Target, a DUF5678 domain-containing protein from Nitrososphaeria: MYSDISTSNTDFTKFKKLKDNFSWFYSNYDMLEKDIRNQYVAVKDRKHIENDVSLEAIIKRLNLKNYDDSIAIEFINSKS

Starting antibody Fv: VH: DVQLQESGPGLVKPSQSLSLTCSVTGYSGTIVAFWNWIRQFPGNKLEWMGYISYFGSIDYNPSLKNRVSITRDTSKNQFFLKLNSVTAEDTARYYCTRLRMFGDYWGQGTLVTVSA VL: DIVMTQSQKFMSTSVGDRVSITCKASQNIDGDLAWYQQKPGQSPKLLIYSASNRFTGVPDRFTGSGSGTDFTLTINNMKSEDLADYFCQQEFDLPLTFGAGTKLELK

Modelled complex:
């Protein structure tokens, strides 16, 4: 019953969710690119939750909202 | 492009600590990721040592418990490995990698030899 | 720990051949498996993630298949630049673990 789950289970669960959010991002890249050009996109729970031209702005807002390591952030490079 | 570069002493005496730095350049978005340390022994076997993330998540390989610590300096885009009480069995090439879905970018690795 | 077994340490092959490298997990890992390529003197490079997805820039002659415990990396139309060590890795559970590798060599 008592396993040492305090650090490794919790942090690894965040990593597994992060992995899922990146998979969602890449699967939906074309759709996101239509509306979001040359911006960073934050994904949580397989949903686009933030975007900004400034990575620092997204990080600040995520910190202020007490979001965690499960949030994927990636840049959409939209040429022309 | 993301670039990772390992640095630190190449020779460490038994019972001392090895300390390595991974410097990340080329893409500021990479700081929001998990960052791995992986080592490769003579004979090519790979061993995951642990990771650290931007928001402070950490896991270590239990085989290294009590000897390994991983830390970061997000203002410099660097993260660090410390391995205590080394023996000749810790001789390996040490890599830092970006961990998002799997290890998508790797440094060139730095050879650390543990010898008297 | 989840043990990743690559039963073939060496495989002899020829340019143009179809080559299949196997990896077996000691328990179910769903599709949480990656394949890496390592050429002499270089760092490992991600080829396949999540069992079957090619990473950016990887030629389509590389395909990954399998789920659960049995996984295969297939190289169609083998080229000389494909001579390398190939490692599988699981990310289903901690500690993250690698196979021991398979070295492709020319006949």

The site centred on a helical face of the target, where Phe12, Phe15, Leu18 and Phe22 offered hydrophobic surface beside Lys16 and Lys19. Acidic Asp11, Asp69 and Glu74 lay around it. Binder residues are marked VH or VL, unmarked residues are the target's, and numbering runs sequentially along each chain. All structures and effects on binding were computed, and none was measured. Each variant was built on and compared with the parent, the best design up to that point.

## VH 29 and 55

With VH Gly29→Asn + Phe55→Gly, predicted binding improved. In CDR-H2, VH Phe55 had rested against Asp68 and Asp69. Glycine gave up that packing but kept the backbone hydrogen bond to Asp69, while VH Val32 and VH Tyr54 gained contact with Tyr67. Position 29, in CDR-H1, made no lasting contact before or after. Removing a bulky ring from an acidic loop may have helped, but neither edit was tested alone. This variant became the parent.

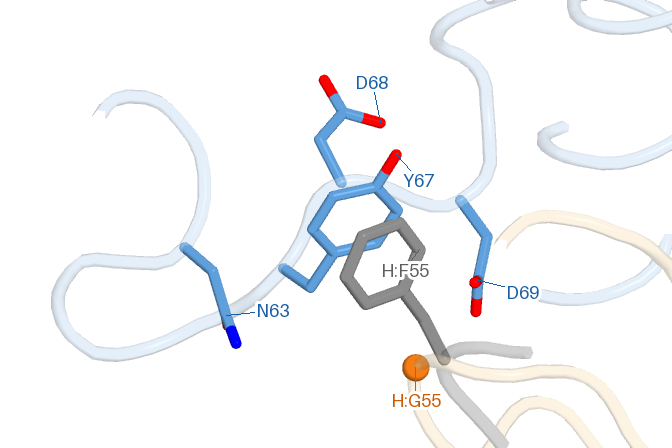
VH Phe55→Gly near Asn63, Tyr67, Asp68 and Asp69, with the old side chain gray, the new one orange and target residues blue. Dashes in these pictures mark polar contacts in a single prediction; the text goes by what most predictions agree on, which may be fewer bonds.

## VH 53 and 58

Once VH Ser53→Ala + Ile58→Val were made, the modelled interaction stayed about as strong. Alanine still touched Asp69 but lost serine's hydrogen bond, a loss perhaps offset by backbone bonds from VH Gly56 and VH Ser57 to the same aspartate. VH 58 bonded to Asp11 through its backbone, which valine did equally well. The parent was kept.

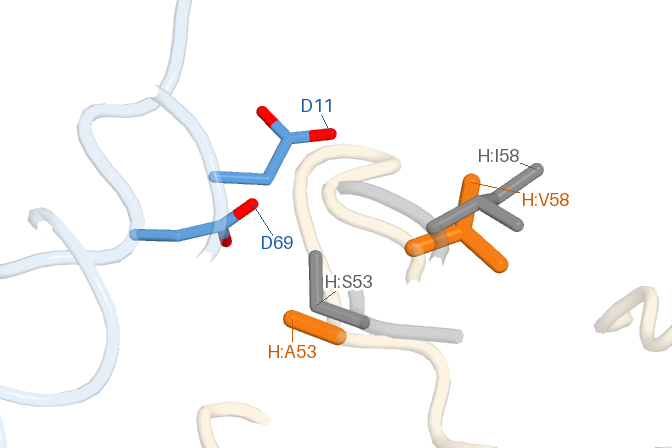
VH Ser53→Ala + Ile58→Val, with Asp11 and Asp69.

## VH 34

In silico, the affinity of VH Phe34→Tyr declined relative to the parent. Both rings in this CDR-H1 position lay against Phe15, Leu18 and Asp69, but VH Val32 lost Tyr67 and VH Tyr51 lost Phe12. In this parent, accommodating the extra hydroxyl may have disturbed neighbouring packing. The edit was dropped.

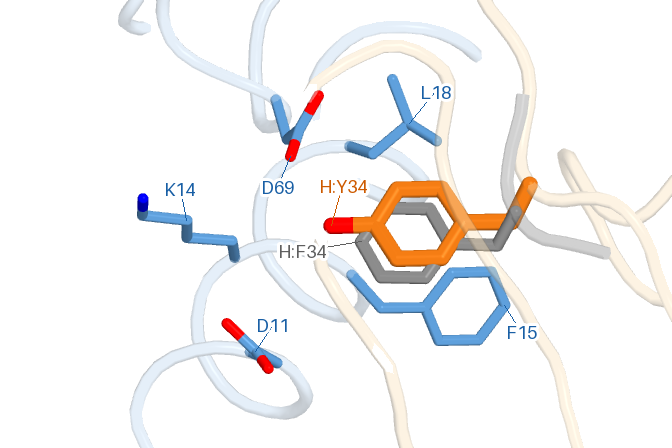
VH Phe34→Tyr among Asp11, Lys14, Phe15, Leu18 and Asp69.

## VL 32

For VL Asp32→Asn, predicted engagement remained steady. The CDR-L1 salt bridge to Lys19 became a hydrogen bond, and VL Phe92 lost its backbone bond to Lys16. A neutral polar partner seemed sufficient, possibly because VL Glu91 also paired with Lys19. The parent stood.

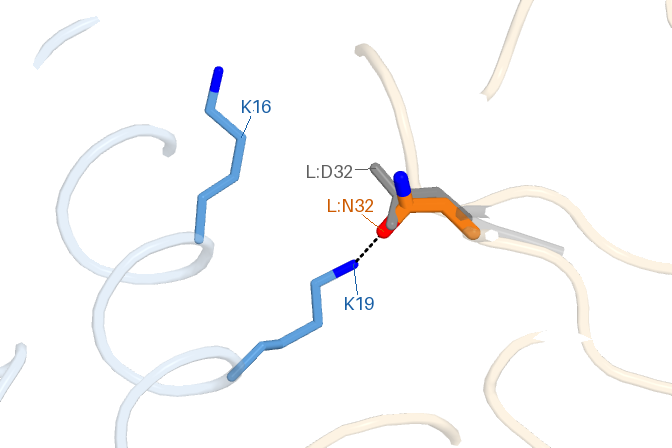
VL Asp32→Asn beside Lys16 and Lys19.

## VH 34

The computed outcome of VH Phe34→Pro was a large loss. The variant could not be placed reliably on the target, so its contacts were unknown. Proline removed the ring that had covered Phe15 and Leu18, and its constrained backbone may also have distorted CDR-H1. It was discarded.

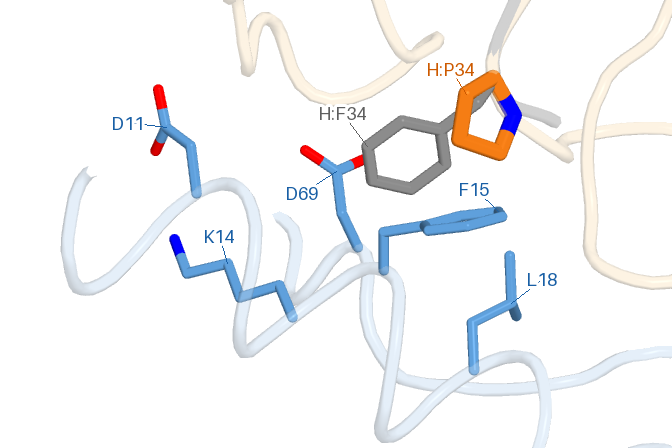
VH Phe34→Pro overlaid on the parent's pose, with Asp11, Lys14, Phe15, Leu18 and Asp69.

## VH 100 and VL 94

With VH Arg100→Thr + VL Leu94→Ile, predicted binding worsened. The CDR-H3 arginine had both leaned on Phe22 and formed a salt bridge with Glu74. Threonine kept only the Phe22 contact, although VH Arg98 took up the salt bridge. In CDR-L3, isoleucine met Phe12 as leucine had. Losing arginine's reach was a plausible cause, but the altered branching at VL 94 could also have contributed. Neither edit was kept.

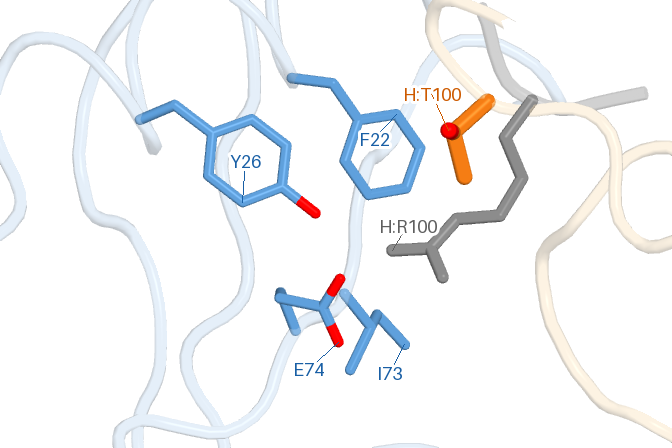
VH Arg100→Thr near Phe22, Tyr26, Ile73 and Glu74.

## VH 54 and VL 32

For VH Tyr54→Leu + VL Asp32→Glu, modelled binding held steady. Leucine preserved the packing on Tyr67 but could not make tyrosine's hydrogen bond to Asn63. The longer glutamate reached Lys16 as well as Lys19. Either both changes mattered little or they cancelled, and the parent was unchanged.

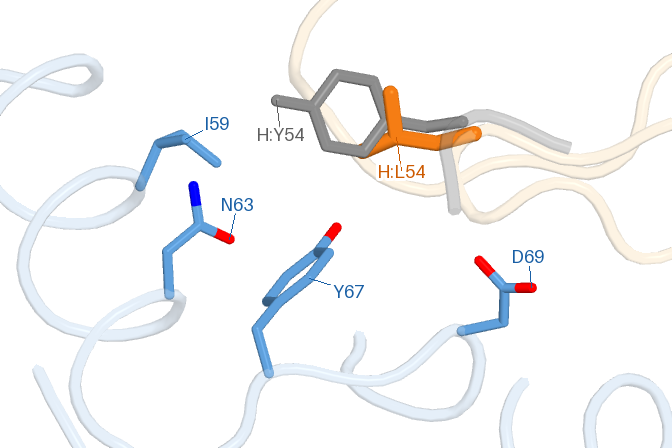
VH Tyr54→Leu near Ile59, Asn63, Tyr67 and Asp69.

## VH 55 and VL 94

Once VH Gly55→Leu + VL Leu94→Tyr were made, the predicted interaction weakened. Leucine pressed against Tyr67, Asp68 and Asp69 in place of glycine's backbone bond to Asp69. Tyrosine kept Phe12 and also reached Thr7, so broader contact brought no benefit. The result fitted a preference for a small residue at VH 55, though the tyrosine could equally have been responsible. Both edits were dropped.

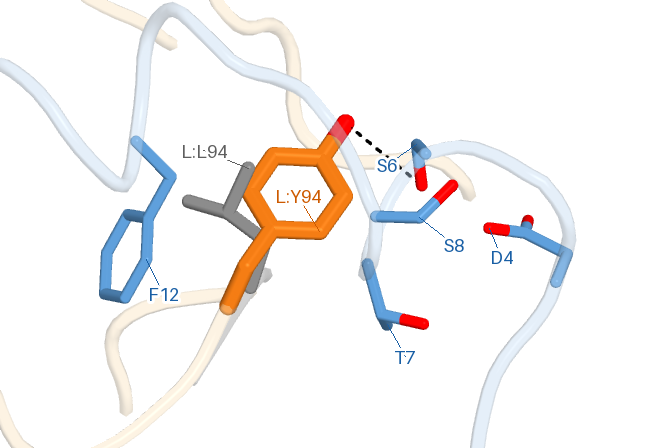
VL Leu94→Tyr with Asp4, Ser6, Thr7, Ser8 and Phe12.

## VH 34

In silico, the affinity of VH Phe34→Leu fell far below the parent's. Leucine still met Phe15 and Leu18 but no longer reached Asp69. VH Val32 also lost Tyr67, VH Tyr51 lost Phe12, and VH Ile58 lost its bond to Asp11. Hydrophobicity alone appeared insufficient, as though a broad, flat ring was needed to span helix and loop. Phenylalanine stayed.

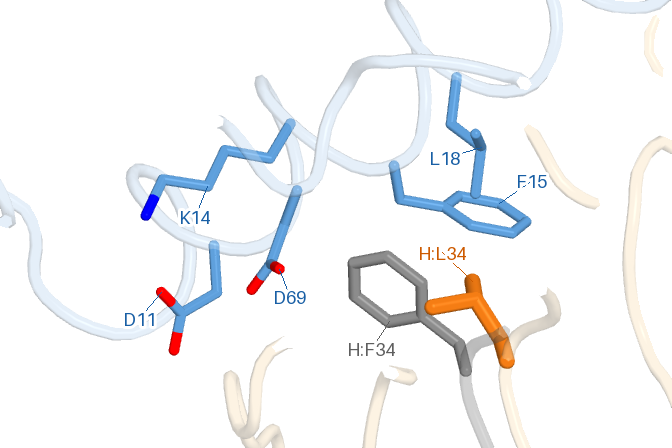
VH Phe34→Leu among Asp11, Lys14, Phe15, Leu18 and Asp69.

## VH 99

For VH Leu99→Phe, predicted engagement intensified. Both CDR-H3 side chains sat against Phe15, but the larger aromatic one probably complemented that ring better. CDR-H1 contacts shifted too: VH Asn29 now touched Leu55 and hydrogen-bonded to the Ile73 backbone, while VH Val32 exchanged Tyr67 for Phe22. The gain came despite a lost backbone hydrogen bond between VL Glu91 and Lys19. This variant became the parent.

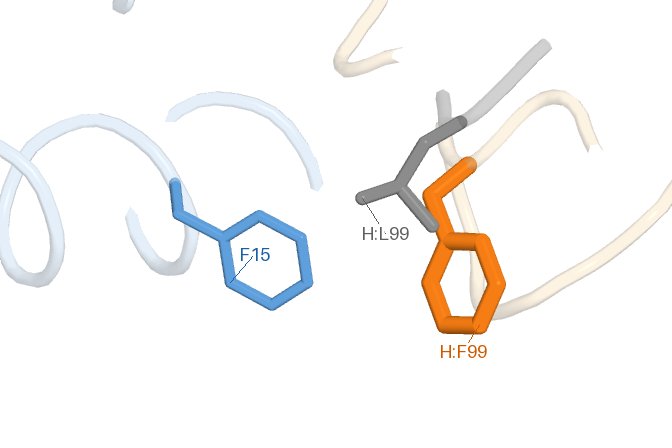
VH Leu99→Phe against Phe15.

## VH 31 and 57

The computed outcome of VH Ile31→Thr + Ser57→Thr was a loss. VH 31 still met Ile59, but with a smaller, more polar side chain. VH Ser57 had hydrogen-bonded to both Asp11 and Asp69. Threonine kept the side-chain bond to Asp69 but lost the backbone one and the bond to Asp11. VH Ile58 also lost its bond to Asp11, and VH Asn29 let go of Leu55 and Ile73. The added methyl at VH 57 may have crowded this polar network, though the two edits were not separated. The parent was retained.

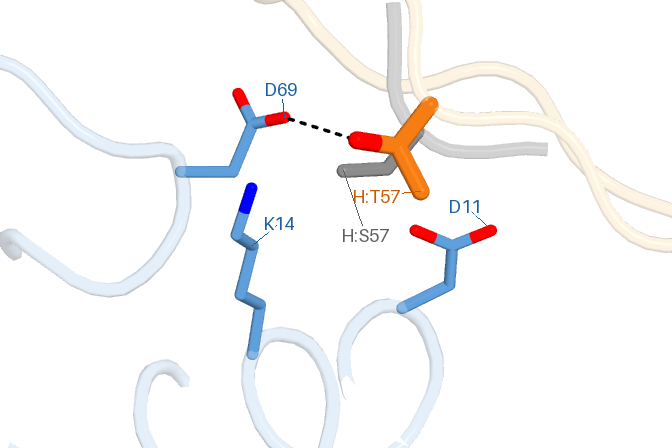
VH Ser57→Thr with Asp11, Lys14 and Asp69.

## VH 101 and VL 93

With VH Met101→Tyr + VL Asp93→Arg, predicted binding worsened sharply. The CDR-H3 methionine had lain along Lys19, Phe22, Ser23 and Tyr26. Tyrosine lost Ser23, and CDR-H1 lost contact with Leu55, Ile73 and Phe22. VL 93 only grazed Phe12 in either form. A rigid ring may have fitted the helix less well than flexible methionine, but reversing a charge near a lysine-bearing face could also have hurt. The pair was discarded.

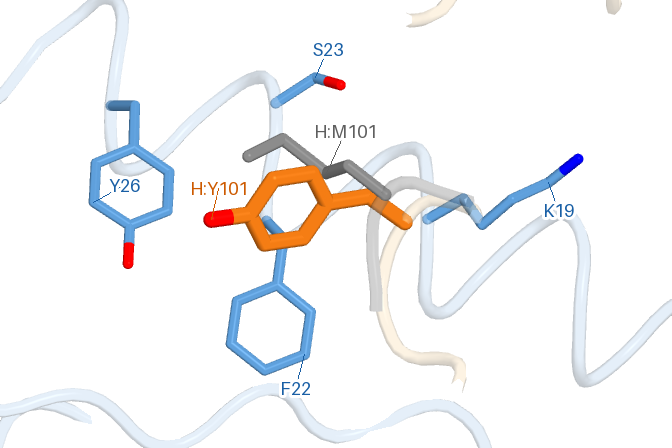
VH Met101→Tyr along Lys19, Phe22, Ser23 and Tyr26.

## VH 27

For VH Tyr27→His, modelled binding held. Neither residue made persistent contact from this end of CDR-H1. VH Asn29 lost its bond to Ile73 and VH Val32 lost Phe22 and Ala72, suggesting that those contacts were not essential. The edit was not adopted.

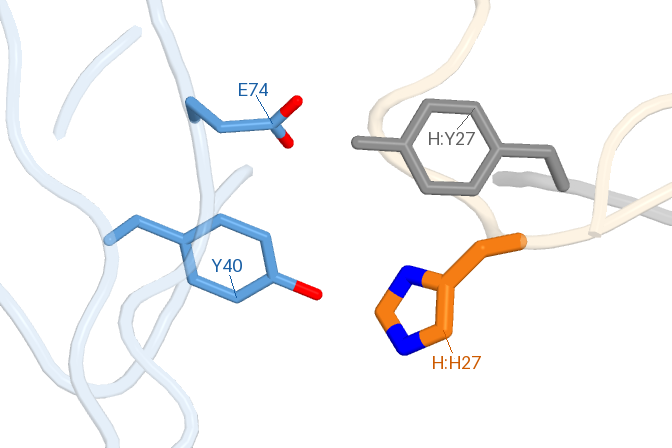
VH Tyr27→His, shown with Tyr40 and Glu74.

## VL 91 and 92

Once VL Glu91→Asp + Phe92→Tyr were made, the predicted interaction was preserved. The shorter acid in CDR-L3 still touched Phe15 and formed the salt bridge to Lys19. VL 92 bonded to Lys16 through its backbone, which probably explained why an added hydroxyl mattered little. The parent stood.

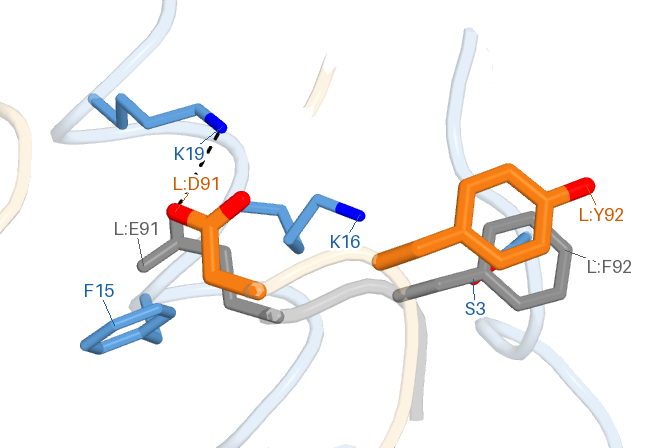
VL Glu91→Asp + Phe92→Tyr with Ser3, Phe15, Lys16 and Lys19.

## VH 34 and 58

In silico, the affinity of VH Phe34→Tyr + Ile58→Thr was on par with the parent's. Tyrosine kept the packing on Lys14, Phe15, Leu18 and Asp69 and added a hydrogen bond to the Phe15 backbone. Threonine lost the backbone bond to Asp11 and scarcely reached that residue. Tyrosine had fared worse earlier, and the difference could have come from its new bond, the parent's VH Phe99 or the accompanying edit. Neither change was carried forward.

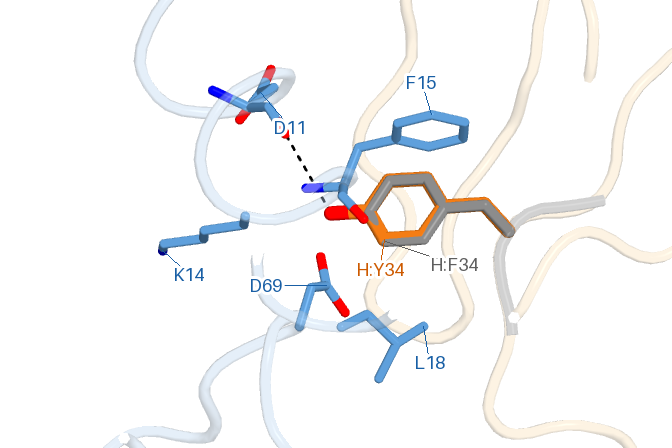
VH Phe34→Tyr among Asp11, Lys14, Phe15, Leu18 and Asp69.

## The resulting design

The best design carried VH Gly29→Asn + Phe55→Gly + Leu99→Phe. It was predicted to bind far better than the starting antibody, with moderate confidence in the modelled interface.

Final sequence: VH: DVQLQESGPGLVKPSQSLSLTCSVTGYSNTIVAFWNWIRQFPGNKLEWMGYISYGGSIDYNPSLKNRVSITRDTSKNQFFLKLNSVTAEDTARYYCTRFRMFGDYWGQGTLVTVSA VL: DIVMTQSQKFMSTSVGDRVSITCKASQNIDGDLAWYQQKPGQSPKLLIYSASNRFTGVPDRFTGSGSGTDFTLTINNMKSEDLADYFCQQEFDLPLTFGAGTKLELK

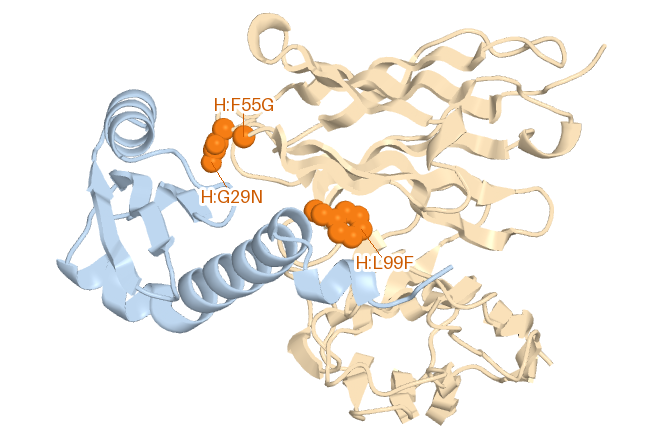
The final complex, with the target pale blue, the binder pale orange and side chains that differ from the start as orange spheres.

The predictions most clearly favored aromatic packing around Phe15, with phenylalanine at both VH 34 and VH 99. At VH 34, leucine and proline were the substitutions to avoid, and tyrosine at best broke even. Evidence from paired edits was less certain, but supported keeping flexible VH Met101 along the helix, long, basic VH Arg100 between Phe22 and Glu74, VH Ile31 against Ile59 and VL Leu94 on Phe12.

Around Asp11 and Asp69, the predictions leaned toward small residues that left hydrogen bonds intact, namely VH Gly55 and VH Ser57, and away from added bulk. Lys16 and Lys19 were more accommodating: Asp, Glu or Asn served at VL 32, and either acid at VL 91. Arginine at nearby VL 93 remained suspect.